# Designing an antibody against a RecD2 helicase OB-fold domain

Let's begin with a phenylalanine. It sits on a strand of our target, and side chains from all three heavy-chain loops of our starting antibody Fv gather around its ring. The target is an ATP-dependent RecD2 DNA helicase OB-fold domain-containing protein from Lactobacillaceae, and our sequence may be just one domain of it.

Here is the target: MTGVVKRVTFADGFFRILEVMVLTTDLPWSQPMITVTGPVGTVSEGQVYRFVGYLTTNRRYGAQMVARFSEAVAN

And here is the starting design: VH: QVQLQESGPGLVKPSETLSLTCTVSGYSISGLYTYNWIRQPFGKGLEWMGYILLETIIKFNPSLKNRVTISRDTSKNQFSLKLSSVTAADTAVYYCARIDVITKKQYWGQGTTVTVSS VL: DIQMTQSPSSLSASVGDRVTITCRASQDISNFLNWYQQKPGKAPKLLIYYADTLQSGVPSRFSGSGSGTDYTFTISSLQPEDIATYFCQQAYDSPFTFGGGTKLEIK

Folding the sequences together gives this model.
């Protein structure tokens, strides 16, 4: 999944919770925004990243992407 | 509205274990939350003790790591603190707090005073 | 651990004054900084998060600024109900440490 990091909402060491505007994805996701969680490290708001991981759904949290890593997408 | 309430003994003997429970009540929308314990010695600053995030991630303040346990019972809408081997230095007001990770809305308990009496 | 150095420890000002409180982090915290207000006998209340974002329902006379290690909290025109102790907290890396607090009084 490739998207724009709109907000870093939580940090703890390398762990992040992000609000991401989806640009392209092969995930079964149709909404313009997705929550991304995981040990993705420092990311910059407004930058485009590729995230690798999977979708999860929890009755308490709703749907989110669990990312194993991210990489900045060169313009 | 969501309400948090701390409960447990107000007086604990030195070397024993302090045990507190935070009960979350009221209508709540689903969301991403941290469940936190924070304490404040009387007339002093605040100390973050630890949290639970995403039901599975638990972190503790390293200054307390050998003595602190935090757990959650989702079926009872409760989360708990245990602090072992207490001394007079552990006398404080203890707060529980639930923080929405996205909106940053916070609900705090009113605090419970725990006195460690030698 | 990230140490938060808050100053001043106490402050006395008149209604209508501009009030400024500072926090310095021992390392870059990338704007993961909260400001809390605590009135006697009550739990802390979050006023500002992410260094400069006002929490819903917080009056616009409160503001925050700064970046990196240096952060500032401002009350543009002090009101009588603003008597409280104010704390900063870094939210970058656990343990999520607080500043020592600033006790604000009205002259």
């Amino acid at each position: 999944m490739t998207g724009v990091v709109k907000r870093v909402t939580f940090a703890d060491g390398f762990f992040r919770i992000l609000e991401v505007m989806v640009l392209t994805t092969d995930l079964p996701w149709s909404q313009p925004m997705i929550t991304v969680t995981g040990p993705v490290g420092t990311v910059s708001e407004g930058q485009v990243y590729r995230f690798v991981g999977y979708l999860t759904t929890n009755r308490r949290y709703g749907a989110q992407m669990v990312a194993r890593f991210s990489e900045a997408v060169a313009n | 509205q969501v309400q948090l309430q701390e409960s447990g003994p107000g007086l604990v003997k030195p070397s024993e274990t302090l045990s507190l429970t935070c009960t979350v009540s009221g209508y709540s929308i689903s969301g991403l939350y941290t469940y936190n314990w924070i304490r404040q010695p009387f007339g002093k600053g605040l100390e973050w003790m630890g949290y639970i995030l995403l039901e599975t991630i638990i972190k503790f303040n390293p200054s307390l790591k050998n003595r602190v346990t935090i757990s959650r019972d989702t079926s009872k809408n409760q989360f708990s603190l245990k602090l072992s081997s207490v001394t007079a230095a552990d006398t404080a007001v203890y707060y529980c707090a639930r923080i929405d990770v996205i909106t940053k809305k916070q609900y705090w308990g009113q605090g419970t005073t725990v006195t460690v009496s030698s | 651990d990230i140490q938060m150095t808050q100053s001043p420890s106490s402050l006395s000002a008149s209604v209508g004054d501009r009030v400024t409180i500072t926090c310095r982090a021992s390392q870059d915290i990338s704007n993961f900084l909260n400001w809390y207000q605590q009135k006697p006998g009550k739990a802390p209340k979050l006023l500002i998060y992410y260094a400069d974002t006002l929490q819903s329902g917080v009056p616009s006379r409160f503001s925050g600024s700064g970046s990196g290690t240096d952060y500032t909290f401002t009350i543009s025109s002090l009101q009588p109900e603003d008597i409280a102790t104010y704390f900063c907290q870094q939210a970058y890396d656990s343990p999520f440490t607080f500043g020592g607090g600033t006790k604000l009084e009205i002259k």

Every structure and binding outcome here is a computed prediction, with nothing measured in an assay. Numbering runs sequentially along each chain, without an antibody scheme. Binder residues are marked heavy or light, and unmarked residues belong to the target.

Our phenylalanine is F10, which forms a hydrophobic patch with F15 and I17. Nearby, the acidic D12 meets both antibody chains, while R59, R60 and Y61 face CDR-H1 and CDR-H2. Each step makes its swaps on the best design so far.

## Step 1: heavy L53→F / light F96→K

With these swaps in place, predicted binding is weaker than for the starting design. In CDR-H2, heavy L53 touches F10, F15 and I17, whereas phenylalanine misses I17. The lysine in CDR-L3 adds a salt bridge to D12 and a hydrogen bond to the A11 backbone, but CDR-H1 loses its bonds to the R59 and R60 backbones. The new polar contacts apparently cannot offset a poorer fit, so we keep the start.

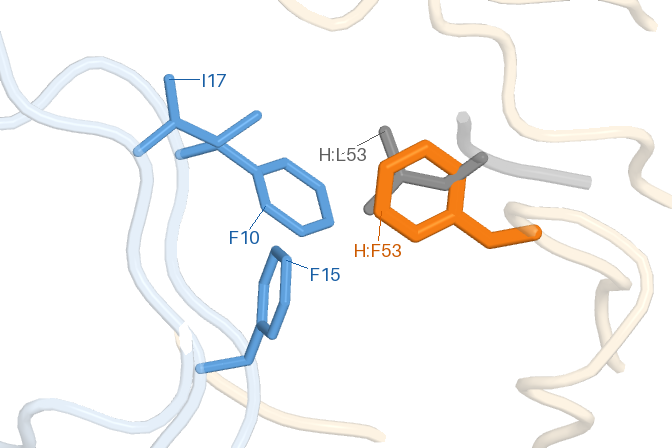
Heavy L53→F, with the old side chain in gray, the new one in orange, and target F10, F15 and I17 in blue. These views use one predicted model apiece and draw its polar contacts as dashes; the text counts only contacts that most of the models share.

## Step 2: heavy K59→N / light Y50→H

Consider this pair: predicted affinity is neither raised nor lowered. Heavy N59 trades a salt bridge with D12 for a hydrogen bond. In CDR-L2, light Y50 rests against R7, while histidine only grazes E45. Neither original contact seems essential, but with no gain, the starting design stays.

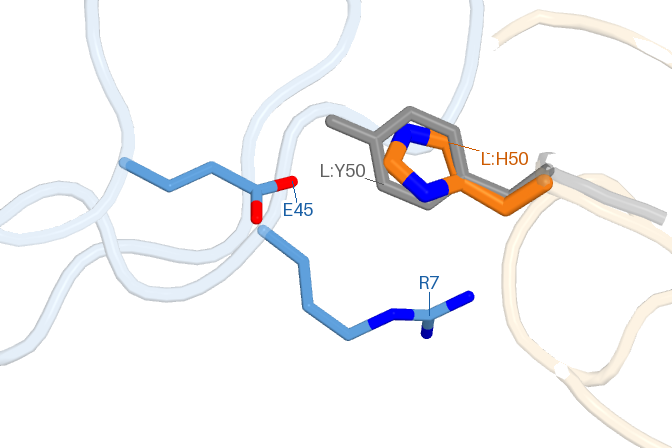
Light Y50→H beside target R7 and E45.

## Step 3: heavy I57→L / light S94→A

For the binder carrying these swaps, modelled association is disfavored relative to the start. Heavy L57 still lies against F15. Light A94 keeps its backbone hydrogen bond to D12 but lacks the hydroxyl through which serine also bonds to it. That is a plausible cost, though the leucine's shape may contribute. We keep neither swap.

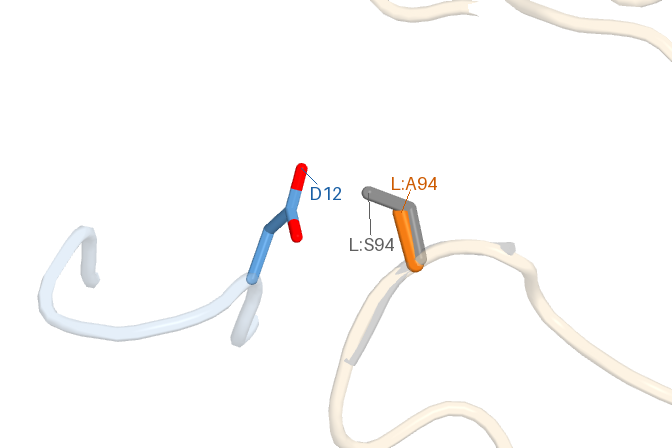
Light S94→A beside target D12.

## Step 4: heavy Y51→K / heavy I57→N

Consider these CDR-H2 swaps, which tend to worsen predicted binding. Heavy Y51 does double duty, leaning on F10 and hydrogen bonding to D12. Lysine reaches both, now with a salt bridge, but heavy N57 largely lets go of F15. Poorer cover for that aromatic ring may explain the decline, as may trading a rigid tyrosine for a flexible chain. The start still stands.

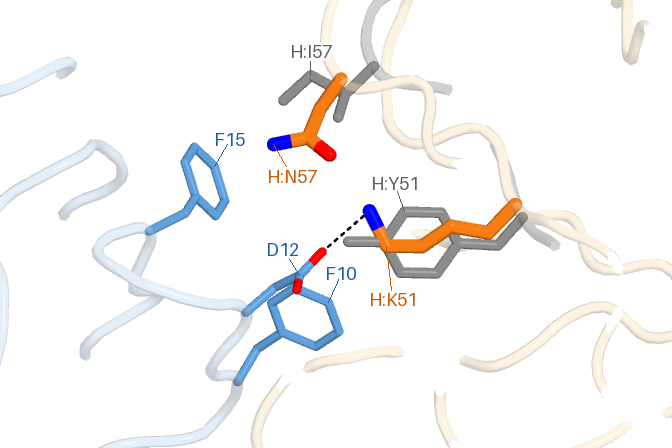
Heavy Y51→K / heavy I57→N with target F10, D12 and F15.

## Step 5: heavy S30→T / heavy I102→F

With this pair in place, predicted binding is stronger than for the start. In CDR-H3, heavy I102 touches only T9. Phenylalanine spreads across T9, I17, E19 and T35, and its backbone hydrogen bonds to R7. Heavy T30 stays against R60 but loses the bond to the R59 backbone. The ring's wider reach across the strands is the likelier source of the gain, although the swaps are not tested separately. We carry both forward.

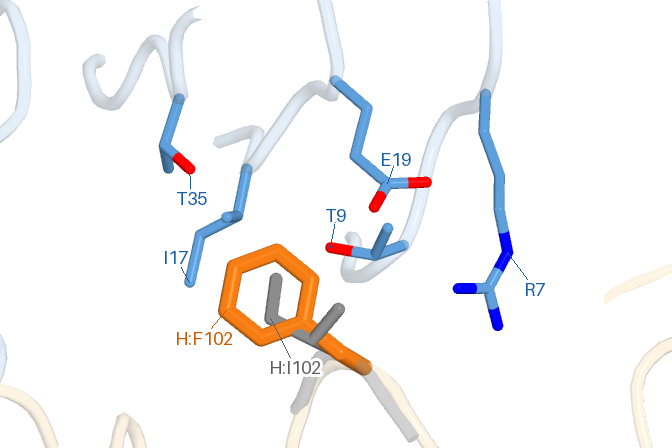
Heavy I102→F with target R7, T9, I17, E19 and T35.

## Step 6: heavy G31→T / light F32→W

Now take these two: relative to the best design so far, computed affinity is raised. In CDR-L1, light F32 contacts V8 and A11, and the larger tryptophan covers T9 and F10 as well. Heavy T31 preserves glycine's backbone bond with R60. Broader aromatic coverage of the strand probably helps, even as heavy F102 slips off I17. Both swaps stay.

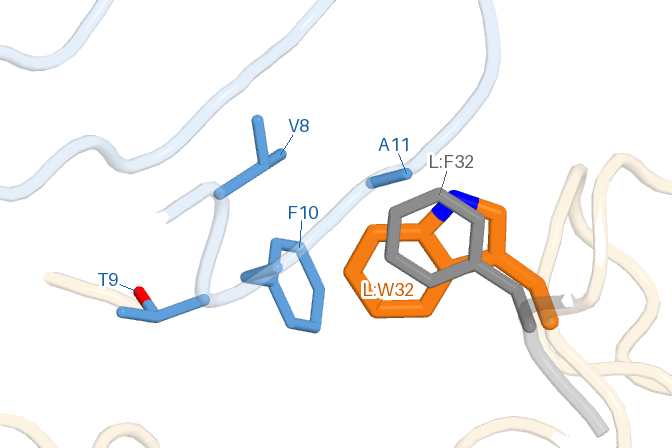
Light F32→W with target V8, T9, F10 and A11.

## Step 7: heavy T34→L / heavy L53→D

For this binder, predicted association is strongly disfavored relative to the best design so far. Heavy L34 still touches F10, but heavy D53 makes no lasting contact where leucine spans F10, F15 and I17. A carboxylate is costly to bury against hydrophobic side chains, which likely accounts for some of the loss. The bulkier heavy L34 may also crowd the site. We drop both.

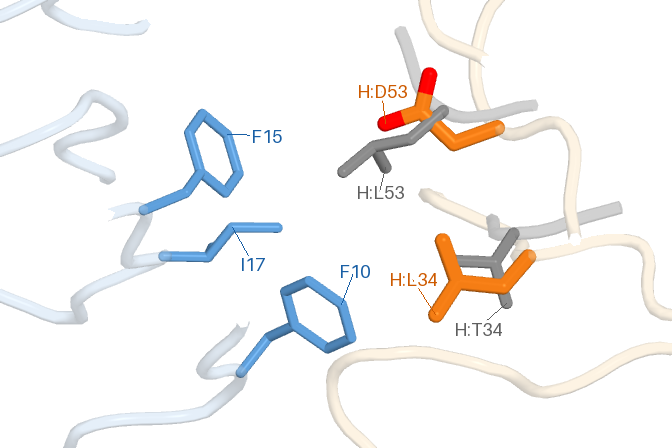
Heavy T34→L / heavy L53→D with target F10, F15 and I17.

## Step 8: heavy Y51→F / heavy L54→Y

Consider this pair, which is expected to worsen binding. Heavy Y54 keeps Y61 and adds T37 and Q64, including a hydrogen bond to the latter. Heavy F51, however, holds F10 without bonding to D12, and heavy L32 comes away from I17. The missing hydroxyl may matter more than the added contacts, or the larger residue may displace its neighbors. Neither swap is kept.

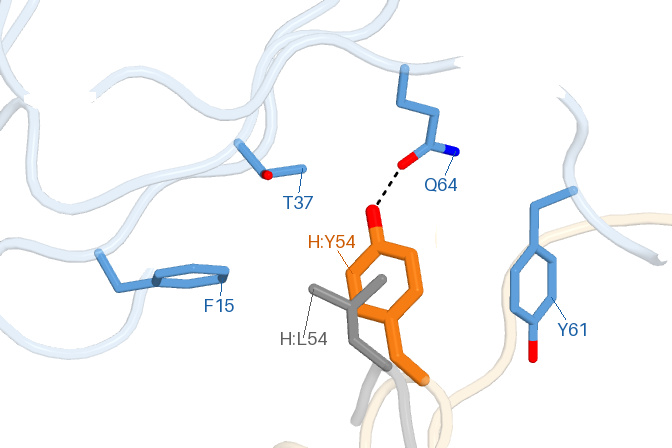
Heavy L54→Y with target F15, T37, Y61 and Q64.

## Step 9: heavy T34→K / light Y49→V

With these swaps in place, predicted binding is far weaker than for the best design so far. Beforehand, heavy T34 sits against F10, and light Y49, in the framework, just brushes R7. Afterward, the antibody cannot be placed reliably on the target, so we have no new contacts to read. A long, charged side chain beside F10 is a reasonable suspect, but only that. We discard the pair.

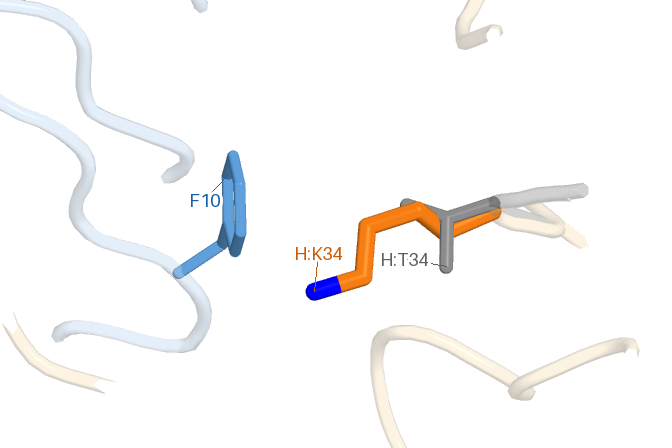
Heavy T34→K with target F10.

## Step 10: heavy L32→I / light A91→G

Consider these swaps: predicted affinity rises above that of the best design so far. Heavy I32 retains I17 and gives up Y61, while light G91, like the alanine before it, scarcely meets A11. The contacts do not explain the improvement. Both swaps go forward.

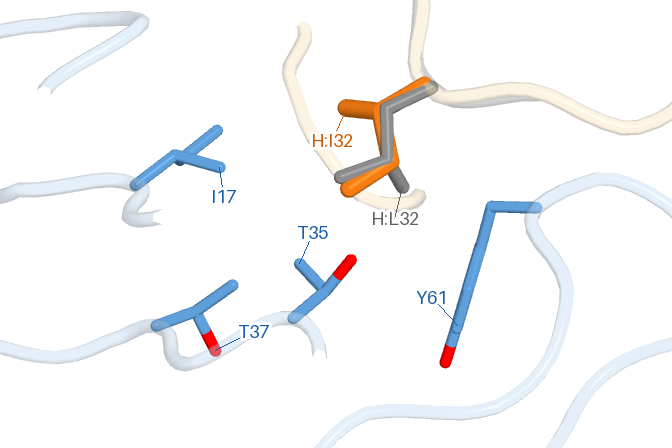
Heavy L32→I with target I17, T35, T37 and Y61.

## Step 11: heavy I32→K / heavy L54→T

For the binder carrying this pair, modelled association is far less favorable than for the best design so far. Heavy K32 leaves I17 and hydrogen bonds to Q64. The shorter heavy T54 keeps Y61 but loses T37, and CDR-H1's bonds to the R59 and R60 backbones disappear. Polar replacements here seem both to remove hydrophobic packing and to unsettle the loop. We keep neither.

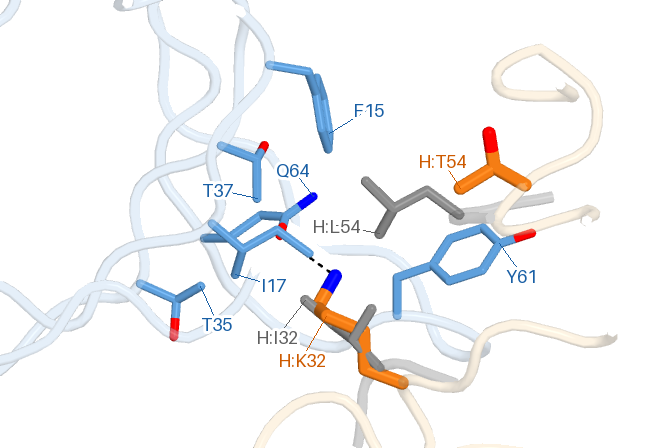
Heavy I32→K / heavy L54→T with target I17, T37, Y61 and Q64.

## Step 12: heavy Y51→G / light Y92→D

Next come these swaps, which are predicted to worsen binding greatly. With no side chain, heavy G51 loses both F10 and D12. Light D92 preserves the backbone hydrogen bond with G13. The gap left by heavy Y51 is the most visible explanation, although extra negative charge in a loop that binds D12 could also hurt. Both swaps are set aside.

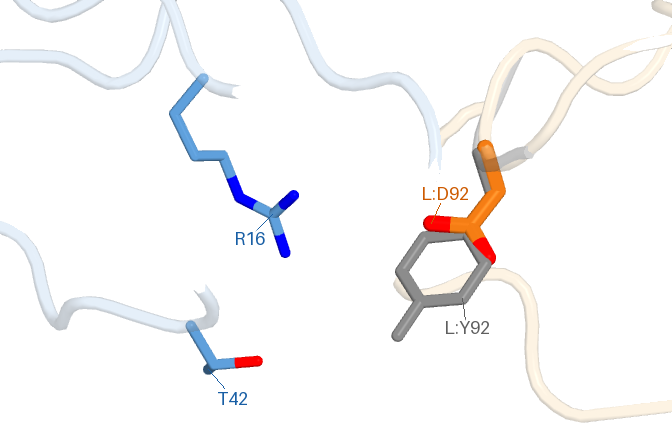
Light Y92→D with target R16 and T42.

## Step 13: heavy T30→V / heavy E55→L

With these in place, predicted binding is about the same as for the best design so far. Both new side chains rest on Y61. Valine gives up the hydrogen bond to the R59 backbone, and leucine gives up a hydrogen bond to N58 and a salt bridge with R60. Perhaps competition from water makes those bonds worth little, or hydrophobic packing compensates. Our design stays unchanged.

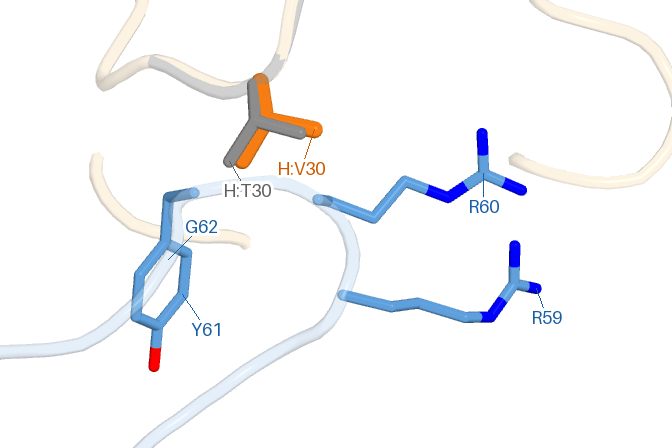
Heavy T30→V with target R59, R60, Y61 and G62.

## Step 14: heavy T30→Y / heavy L53→F

Consider these two aromatics: relative to the best design so far, computed affinity is sharply lowered. Heavy Y30 lies against R59 and R60, replacing threonine's hydrogen bond and Y61 contact, and heavy E55 loses R60 and Y61. As in step 1, heavy F53 misses I17, which suggests that a branched leucine fits this patch better than a flat ring. We drop the pair.

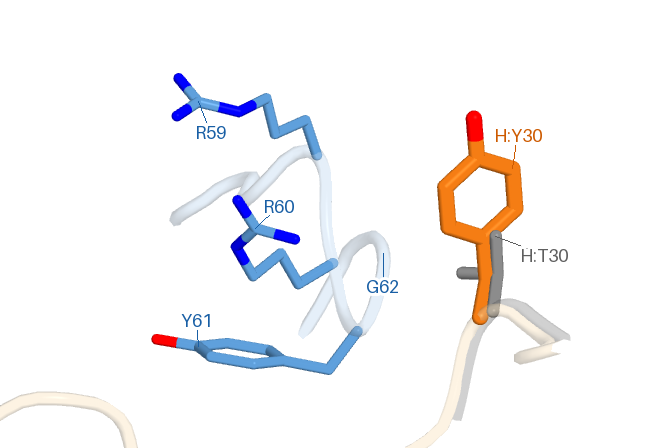
Heavy T30→Y with target R59, R60, Y61 and G62.

## Step 15: heavy K104→R / light S94→R

For the binder carrying these arginines, predicted association is disfavored relative to the best design so far. Heavy R104 keeps the bond to the T9 backbone but brings its positive charge close to R7. Light R94 replaces serine's side-chain hydrogen bond to D12 with packing and a salt bridge. Repulsion from R7, extra bulk at D12, or both could be responsible. Neither swap stays.

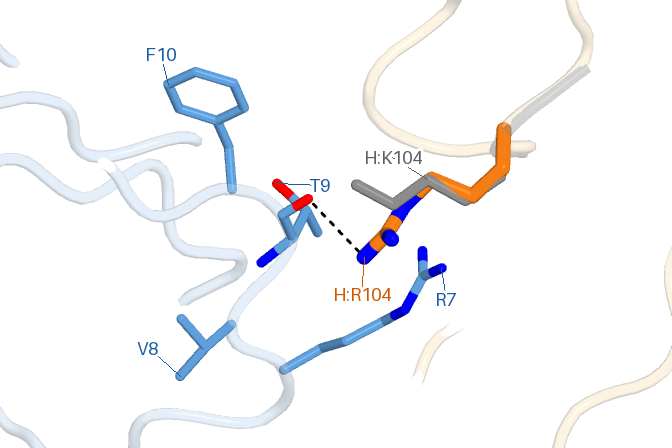
Heavy K104→R with target R7, V8, T9 and F10.

## Step 16: heavy V101→P / light Y92→G

Consider this pair, which tends to weaken modelled binding. Heavy P101 still touches F10 and I17, and light G92 still bonds to G13 through its backbone. But look at the neighbors: heavy I32 and heavy L53 both lose I17. Proline restricts a backbone and glycine loosens it, so the loops may settle differently. We leave both swaps behind.

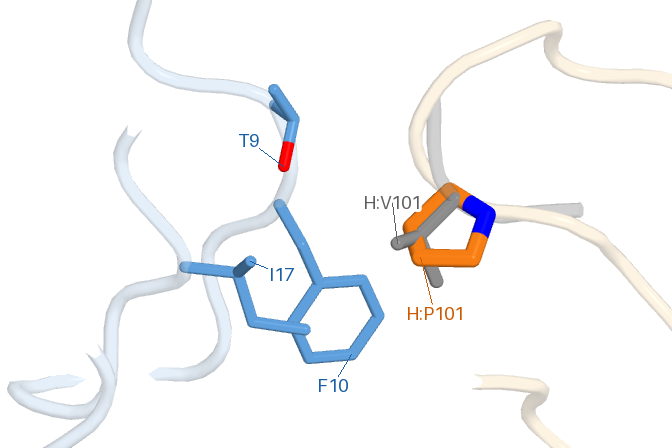
Heavy V101→P with target T9, F10 and I17.

## Step 17: heavy L54→P / heavy E55→D

With these swaps in place, predicted binding is weaker than for the best design so far. Heavy P54 stays on Y61 and gains a backbone bond to it, but loses T37. The shorter heavy D55 keeps N58 while losing R60 and Y61. Heavy L53 also leaves F10, hinting that a reshaped CDR-H2 disturbs the central packing. We keep neither swap.

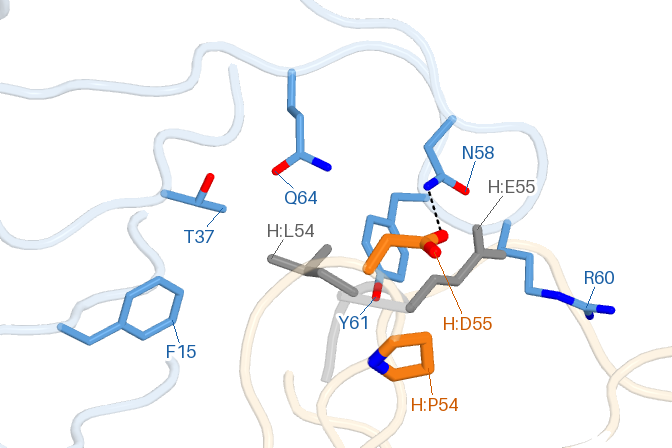
Heavy L54→P / heavy E55→D with target T37, N58, R60 and Y61.

## What this target wants from a binder

The overall best design comes from step 10 and is predicted to bind far better than the start, with a confidently modelled interface. It carries heavy S30→T / heavy G31→T / heavy L32→I / heavy I102→F / light F32→W / light A91→G.

Here is its sequence: VH: QVQLQESGPGLVKPSETLSLTCTVSGYSITTIYTYNWIRQPFGKGLEWMGYILLETIIKFNPSLKNRVTISRDTSKNQFSLKLSSVTAADTAVYYCARIDVFTKKQYWGQGTTVTVSS VL: DIQMTQSPSSLSASVGDRVTITCRASQDISNWLNWYQQKPGKAPKLLIYYADTLQSGVPSRFSGSGSGTDYTFTISSLQPEDIATYFCQQGYDSPFTFGGGTKLEIK

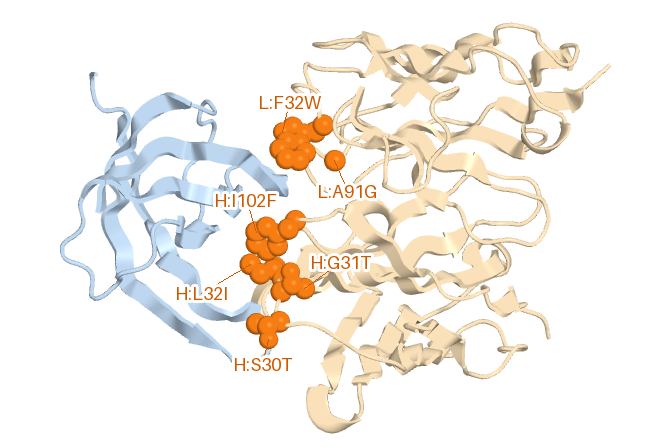
The whole final complex, with the target in pale blue, the binder in pale orange and the side chains that differ from the start as orange spheres.

Because the swaps come in pairs, lessons about single positions remain inferences. Around F10, F15 and I17, the predictions favor branched hydrophobic side chains: heavy I32, heavy L53, heavy I57 and heavy V101, alongside a small heavy T34. Along the strand from R7 to A11, they favor broad aromatics, heavy F102 and light W32.

At D12, they favor the hydroxyls of heavy Y51 and light S94, and no swap that puts a new salt bridge there comes out ahead. Near Y61, they favor heavy L54 and a compact residue such as heavy T30, while the salt bridge from heavy E55 appears negotiable.

The predictions argue against charged residues facing the hydrophobic patch, arginine close to R7, and proline in place of heavy L54 or heavy V101. Above all, they favor snug, uncharged packing around F10 and its neighbors.